# Redesigning a minibinder against a SURF1-like protein

The target was a SURF1-like protein from Betaproteobacteria.

Target sequence: MWLLALLPFLLALWQWQRGQQRQAQLLHHEFNLRQAPQPLAALAASTAPAGQRAWLQVRGSEPEIRVANALLGGASGIRIWQPVQLPDGSWVVVDRGWLRGPAAYVRIPLPPLRLQGYWLPRPQPYLLSGARVADRGEVDALDWAALARRLPGRLHDGLLVLDVTLPPLQPWPVRPPFDPQRHYAYALQWLLLGLCLITGAWIVQRRGRDERSGSRTG

Starting minibinder: DSEYYDEIYSLMYEILKLLKKGYSDEEFKKEAEELLEKVKKLNKDSKIIIKLIEFIEYIIKNADKLSEEERKEKAKEFAKIYMEFYKEQ

A model of the two together, with the target as the first chain:
């Protein structure tokens, strides 16, 4: 009985810790949004990608990669990813934005611009393996290892998601799904349940003593 | 000629960034004036340069009258200029 009463308090503690973790992640994200963009090559050399604001100068590019089955605002579409070359000869994949619907094949050129956006970890590898090419050259996921092998230079391990896109592309949203208040609400619910169990156990124990003592049971 | 068109695209992208960033009125006007100087250095009587100068002069003149939301609406209007120039190429 008393071991079962500990479980809600352990769950309350866990939910509280999760809420603290989410709140810290939210504050870190808000801080990154306010930072001035850093040069991507220097940023990538010093830290792992974590949503920091970055910029780069385009010196060259490979053909765009159309990533299929992207949903934005409830509409189906594609994301346009493109490997771009930096002045030092290294490469980075840039997410140029989203295009609505089953679009006809339209090449969207990338001039030598100074791009800016959010420096993010590359997508999960299992989503990148087994990708199929659609009839219009669209893919379900990018094979990063194959890309790295064919590029004439180092491919940085990350994705630059542009915050200002070229028309007609829409920026892909970079928004962590943080809700620390939901975790805090669950922590409170578990805490209250634990208190009810302790109170109930205490009442039952006192009634059991009273019955064995012969008081008030009569 | 390729270098000339690349510079035009670069300046148009800088205008898009200017309109979408939440500058104060003073910062917005200052940055717009810097872009105007860059566009004028191209010093050609082309249709696109005239349009860029007119657009930038408009936003400089109205910098204190344009809220952050109105600047985003002007970015949508400017995107039409960008697409029109791109289609002509």
């Amino acid at each position: 009985m008393w071991l079962l009463a500990l479980l809600p308090f352990l769950l309350a503690l866990w939910q509280w810790q999760r809420g603290q973790q989410r709140q810290a992640q939210l504050l870190h994200h808000e801080f990154n949004l306010r930072q001035a963009p850093q040069p991507l090559a220097a940023l990538a050399a010093s830290t792992a990608p974590a949503g920091q604001r970055a910029w780069l100068q385009v010196r060259g590019s490979e053909p765009e990669i159309r990533v299929a089955n992207a949903l934005l605002g409830g509409a189906s579409g594609i994301r346009i990813w493109q490997p771009v070359q930096l002045p030092d000869g290294s490469w980075v994949v840039v997410d140029r934005g989203w295009l609505r619907g089953p679009a006809a094949y339209v090449r969207i050129p990338l001039p030598p611009l100074r791009l800016q956006g959010y420096w993010l970890p590359r997508p999960q590898p299992y989503l990148l393996s087994g990708a199929r090419v659609a009839d219009r050259g669209e893919v379900d996921a990018l094979d990063w290892a194959a890309l790295a092998r064919r590029l004439p230079g180092r491919l940085h391990d990350g994705l630059l998601v542009l915050d200002v896109t070229l028309p007609p592309l829409q920026p892909w949203p970079v928004r962590p799904p943080f809700d620390p208040q939901r975790h805090y609400a669950y922590a409170l619910q578990w805490l209250l349940l634990g208190l009810c169990l302790i109170t109930g156990a205490w009442i039952v124990q006192r009634r059991g003593r009273d019955e064995r003592s012969g008081s008030r049971t009569g | 000629d390729s270098e000339y068109y690349d510079e035009i695209y670069s300046l148009m992208y800088e205008i898009l960034k200017l309109l979408k960033k939440g500058y104060s009125d003073e910062e917005f006007k200052k940055e717009a004036e810097e872009l105007l100087e860059k566009v004028k250095k191209l010093n050609k009587d082309s249709k696109i340069i005239i349009k860029l100068i007119e657009f930038i002069e408009y936003i400089i003149k109205n910098a204190d009258k344009l809220s952050e939301e109105e600047r985003k609406e002007k970015a949508k209007e400017f995107a039409k200029i960008y697409m029109e120039f791109y289609k002509e190429q």

Nothing here was measured: the structures were predicted, and each outcome reflects a score computed for the interface.

## Trial 1: Y13H+Y86W

The binder changes Y13H+Y86W were far inferior to the starting design by the score. Y13, on helix 1, had rested against target L113, L115, V164 and L166 and hydrogen-bonded to the V164 backbone. Y86, on helix 4, had met target P109 and bonded to the R107 backbone. The variant could not be placed reliably, so its contacts were unknown, though removing both tyrosine hydroxyls may have hurt.

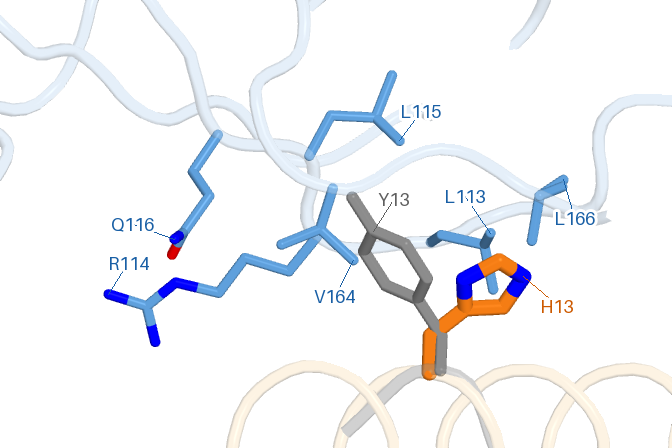
Y13H laid onto the earlier pose, with the old side chain gray, the new one orange, and target residues including L115 and V164 blue. Throughout, dashed lines are the polar contacts of just the one model drawn; the text goes by what most predictions agree on, which may be fewer bonds.

## Trial 2: K20L+A79E

K20L+A79E was computed to be unfavorable. The new side chains kept the old partners, target V164 for position 20 and P167 for position 79. Along helix 1, however, D6, Y9 and Y13 lost target P112, P111 and L113, respectively. Those losses may have outweighed gains elsewhere, but neither change could be singled out.

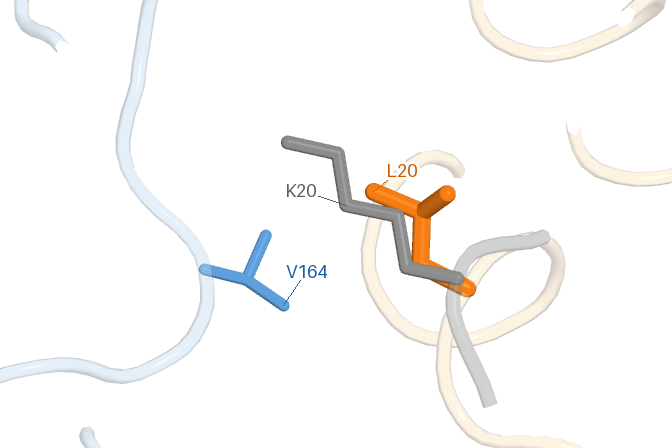
K20L beside target V164.

## Trial 3: Y9F+E14Q

With Y9F+E14Q, both on helix 1, the design was far inferior by the score. Y9 had leaned on target P111, whereas phenylalanine only grazed P109 and L166. Q14 gave up the glutamate's faint contact with target R114, and binder K17 lost its hydrogen bond to that residue's backbone. Removing a hydroxyl and a negative charge together may have loosened the helix's fit.

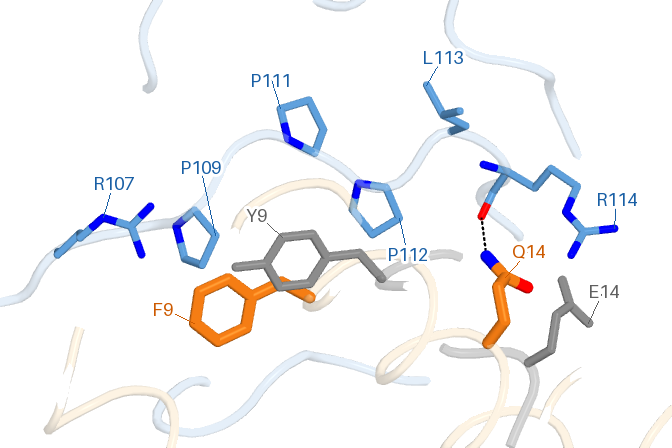
Y9F+E14Q with target P109, P111 and R114.

## Trial 4: S10M+Y86I

The computed effect of S10M+Y86I was unfavorable. The binder shifted, and M10 reached target P112 where serine had only brushed L113. I86, shorter than tyrosine and lacking its hydroxyl, lost both target P109 and the bond to the R107 backbone, which plausibly cost more than methionine added.

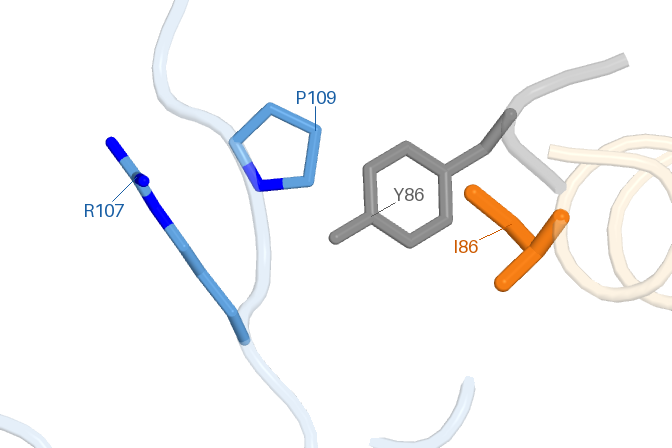
Y86I with target R107 and P109.

## Trial 5: L16F+K20E

L16F+K20E was computed to be strongly unfavorable. On helix 1, L16 had skimmed target V164, T165 and P167, while K20 lay against V164. No dependable placement emerged for the variant, so crowding by the ring or repulsion between the glutamate and target D163 remained guesses.

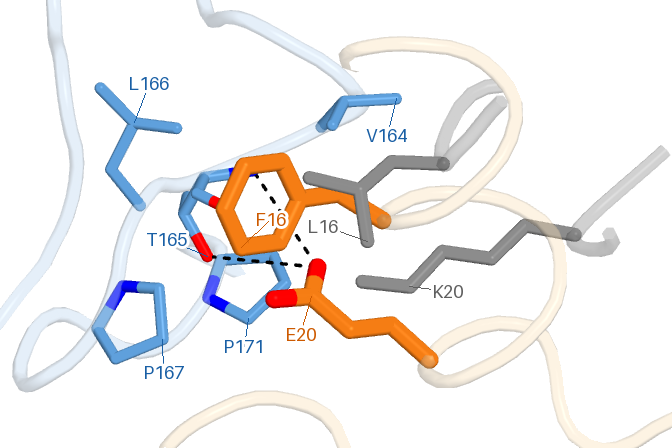
L16F+K20E with target V164, T165, L166 and P167.

## Trial 6: D6R+K21L

D6R+K21L was superior by the score and replaced the starting sequence as the best design so far. D6 had touched target P112, whereas the longer arginine hydrogen-bonded to the P111 backbone and lay against L113. At the other end of helix 1, L21 gained a nonpolar contact with target V164, where lysine had lacked a consistent partner.

The binder also shifted: Y9 moved from target P111 to P109 and L110, and S10 bonded to the target's L113 backbone, although K17 lost its bond to R114. Securing both ends of the helix may explain the gain, which belonged to the pair.

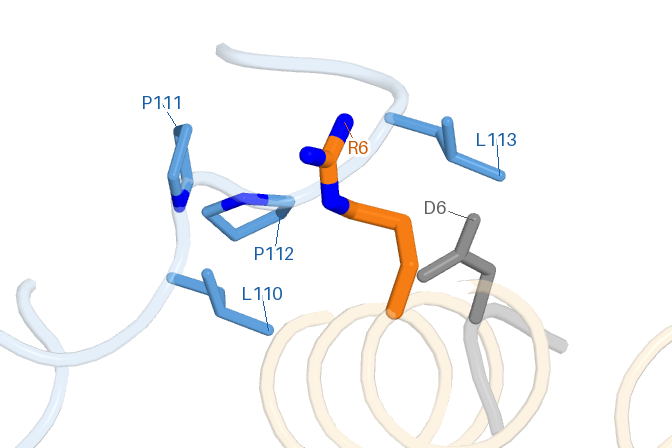
D6R with target L110, P111, P112 and L113.

## Trial 7: Y13A+L16A

By the score, Y13A+L16A was inferior to the best design so far. Y13 had spanned target P112, L115, V164 and L166, bonding to the backbones of Q116 and V164, but alanine kept only P112. A16 scarcely reached target V164 and L166, which leucine had covered. Two methyl groups probably left this nonpolar surface underfilled.

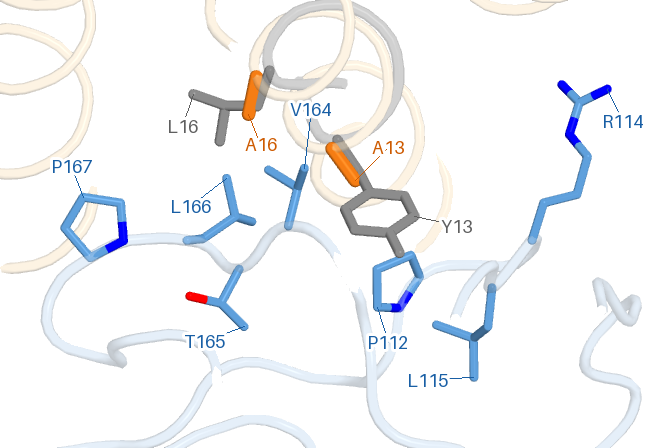
Y13A+L16A with target P112, L115, V164 and L166.

## Trial 8: E7L+A79E

E7L+A79E was computed to be favorable, and both changes were carried forward. E79 settled against target P167, which alanine had not steadily reached in this pose, perhaps because glutamate's extra carbons could meet the proline ring. Position 7 only brushed target L113 before and after. A79E had also appeared in the unfavorable trial 2, so its partner change or the altered background evidently mattered.

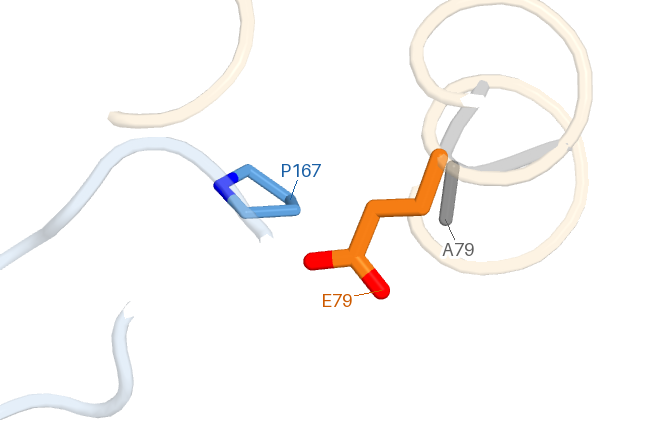
A79E beside target P167.

## Trial 9: K17A+E79D

K17A+E79D proved inferior by the score to the new best design so far. K17 had stretched along target Q116 and V164, which alanine hardly reached, and binder Y13 lost target L115 and its bond to the Q116 backbone. D79 still met target P167. The contacts pointed toward the loss of lysine's long chain, though that change was not tested alone.

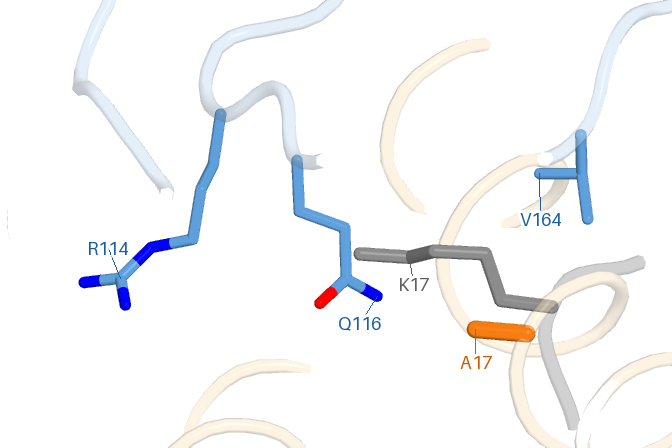
K17A with target R114, Q116 and V164.

## Trial 10: L16V+Y86D

For L16V+Y86D, the computed result was unfavorable. Y86 had lain against target R107, P109 and P168 and bonded to the R107 backbone. Aspartate replaced all this with a salt bridge to R107, and binder Y82 and M83 lost target L166 and P167, respectively. V16 met target V164 more firmly than leucine had, but this and the charge pair apparently could not make up for the ring.

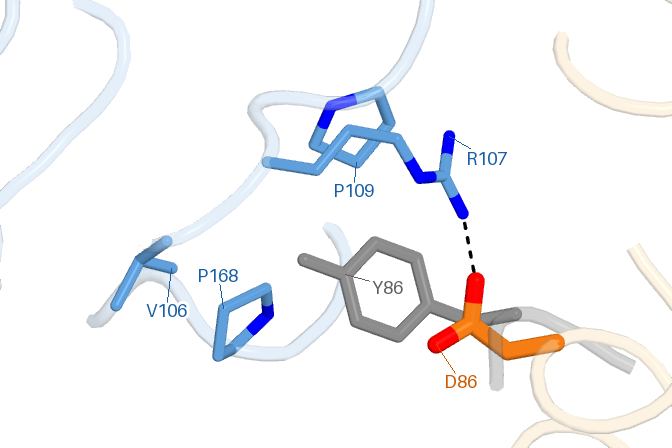
Y86D with target R107, P109 and P168.

## Trial 11: S10Y+Y13V

S10Y+Y13V was far inferior by the score. Y10 still touched target P112 and L113 but lacked serine's bond to the L113 backbone. V13 retained only target L166, giving up P112, L115, V164 and the bond to Q116, and the binder shifted. A tyrosine one helical turn earlier seemed a poor substitute for Y13.

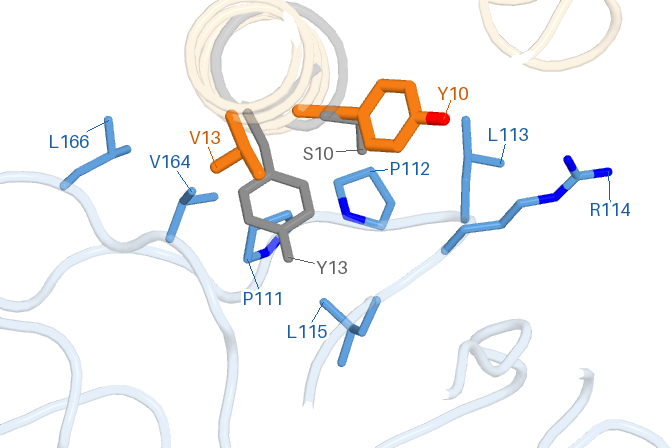
S10Y+Y13V with target P112, L113, L115 and L166.

## Trial 12: L7M+E14T

L7M+E14T was computed to be highly unfavorable. Both positions were peripheral: M7 lost leucine's light touch on target L113, and T14 grazed L113 where glutamate had grazed R114. These small differences did not explain so large a drop. The cause may have been indirect, since binder R6 and Y9 lost target L110, and S10 lost its bond to the L113 backbone.

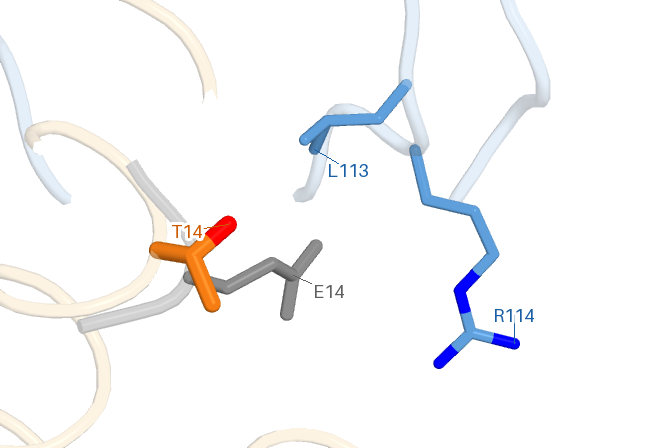
E14T with target L113 and R114.

## Trial 13: L7P+L21Y

The design carrying L7P+L21Y was inferior by the score. Y21 traded leucine's contact with target V164 for contact and a hydrogen bond with D163, while P7 lost the faint contact with target L113. Other hydrogen bonds appeared too, so the contacts offered no clear explanation. Proline, which lacks a backbone amide hydrogen, may have strained helix 1.

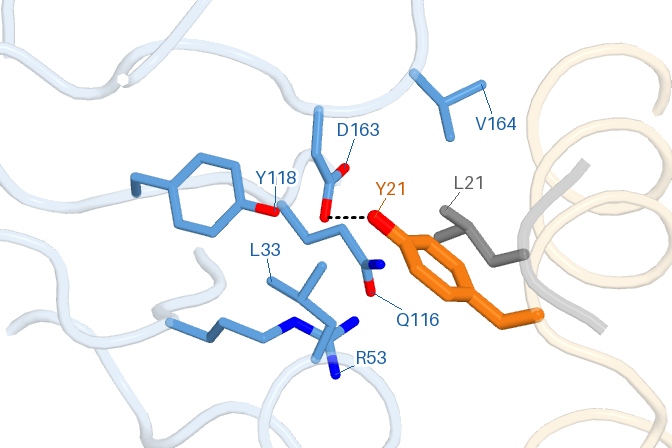
L21Y with target residues including D163 and V164.

## Trial 14: Y86Q+Q89W

Y86Q+Q89W was computed to be unfavorable. Q86 only skimmed target R107 and P167, in place of tyrosine's broad hold on R107, P109 and P168, and binder M83 lost target P167. At the binder's tail, W89 made a backbone hydrogen bond to target R107, which glutamine had merely brushed, but this apparently did not compensate.

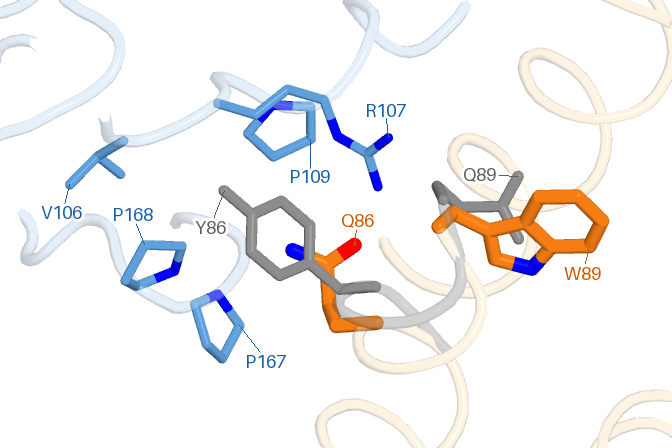
Y86Q+Q89W with target R107, P109, P167 and P168.

## Trial 15: E31Y+L42Y

E31Y+L42Y, both on helix 2, was about equivalent by the score and was not kept. Y31 lay against target R114 in place of glutamate's salt bridge, possibly an even exchange. Position 42 had no lasting contact with the target as either leucine or tyrosine.

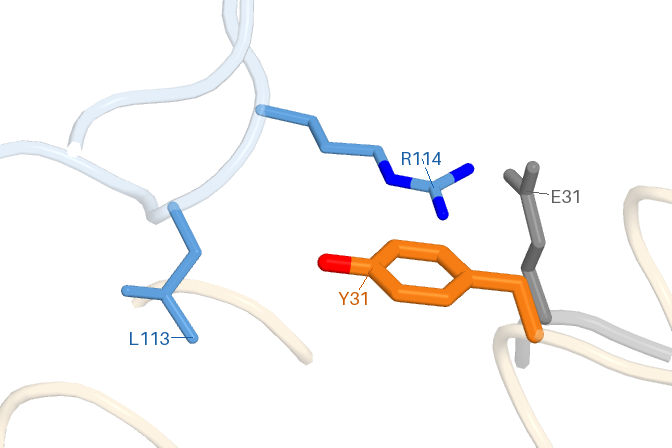
E31Y with target L113 and R114.

## The resulting design

The overall best came from trial 8 and carried D6R+E7L+K21L+A79E. It was far superior to the start by the score, and its interface was predicted with confidence.

Final sequence: DSEYYRLIYSLMYEILKLLKLGYSDEEFKKEAEELLEKVKKLNKDSKIIIKLIEFIEYIIKNADKLSEEERKEKAKEFEKIYMEFYKEQ

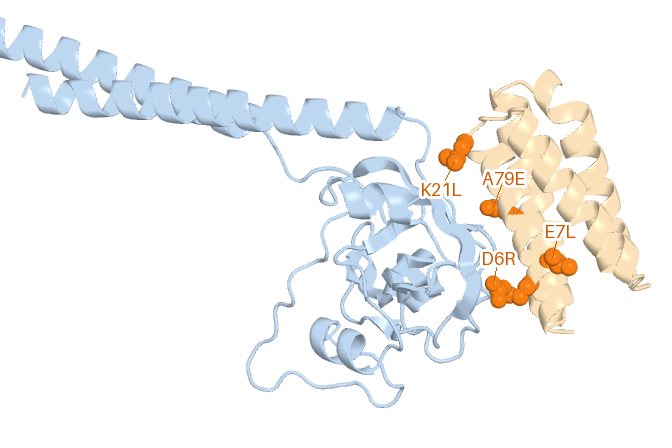
The whole final complex, with the target pale blue, the binder pale orange and the side chains that differ from the start as orange spheres.

## What this target wants from a binder

The predictions favored helices 1 and 4 covering two proline-rich target stretches, R107 to Q116 and V164 to P168, with nonpolar contacts and hydrogen bonds to the target's backbone. Tyrosine, which offers both, suited binder positions 13, 82 and 86, and another at 9 covered target P109, L110 and L166.

On helix 1, the favored design also had arginine at 6 and a small serine at 10 for backbone bonds, leucine at the peripheral position 7, and the long carbon chains of K17, K20 and L21 around target V164. On helix 4, E79 and M83 met target P167. Binder position 31 accepted either glutamate or tyrosine beside target R114.

The predictions argued against replacing binder Y9, Y13 or Y86, shortening K17, enlarging S10 or putting proline in helix 1. Variants that replaced L16 or K20 also fell behind, and both that removed E14 fell far behind despite its slight contact. Because every change came paired with another, these preferences for single positions remained inferences.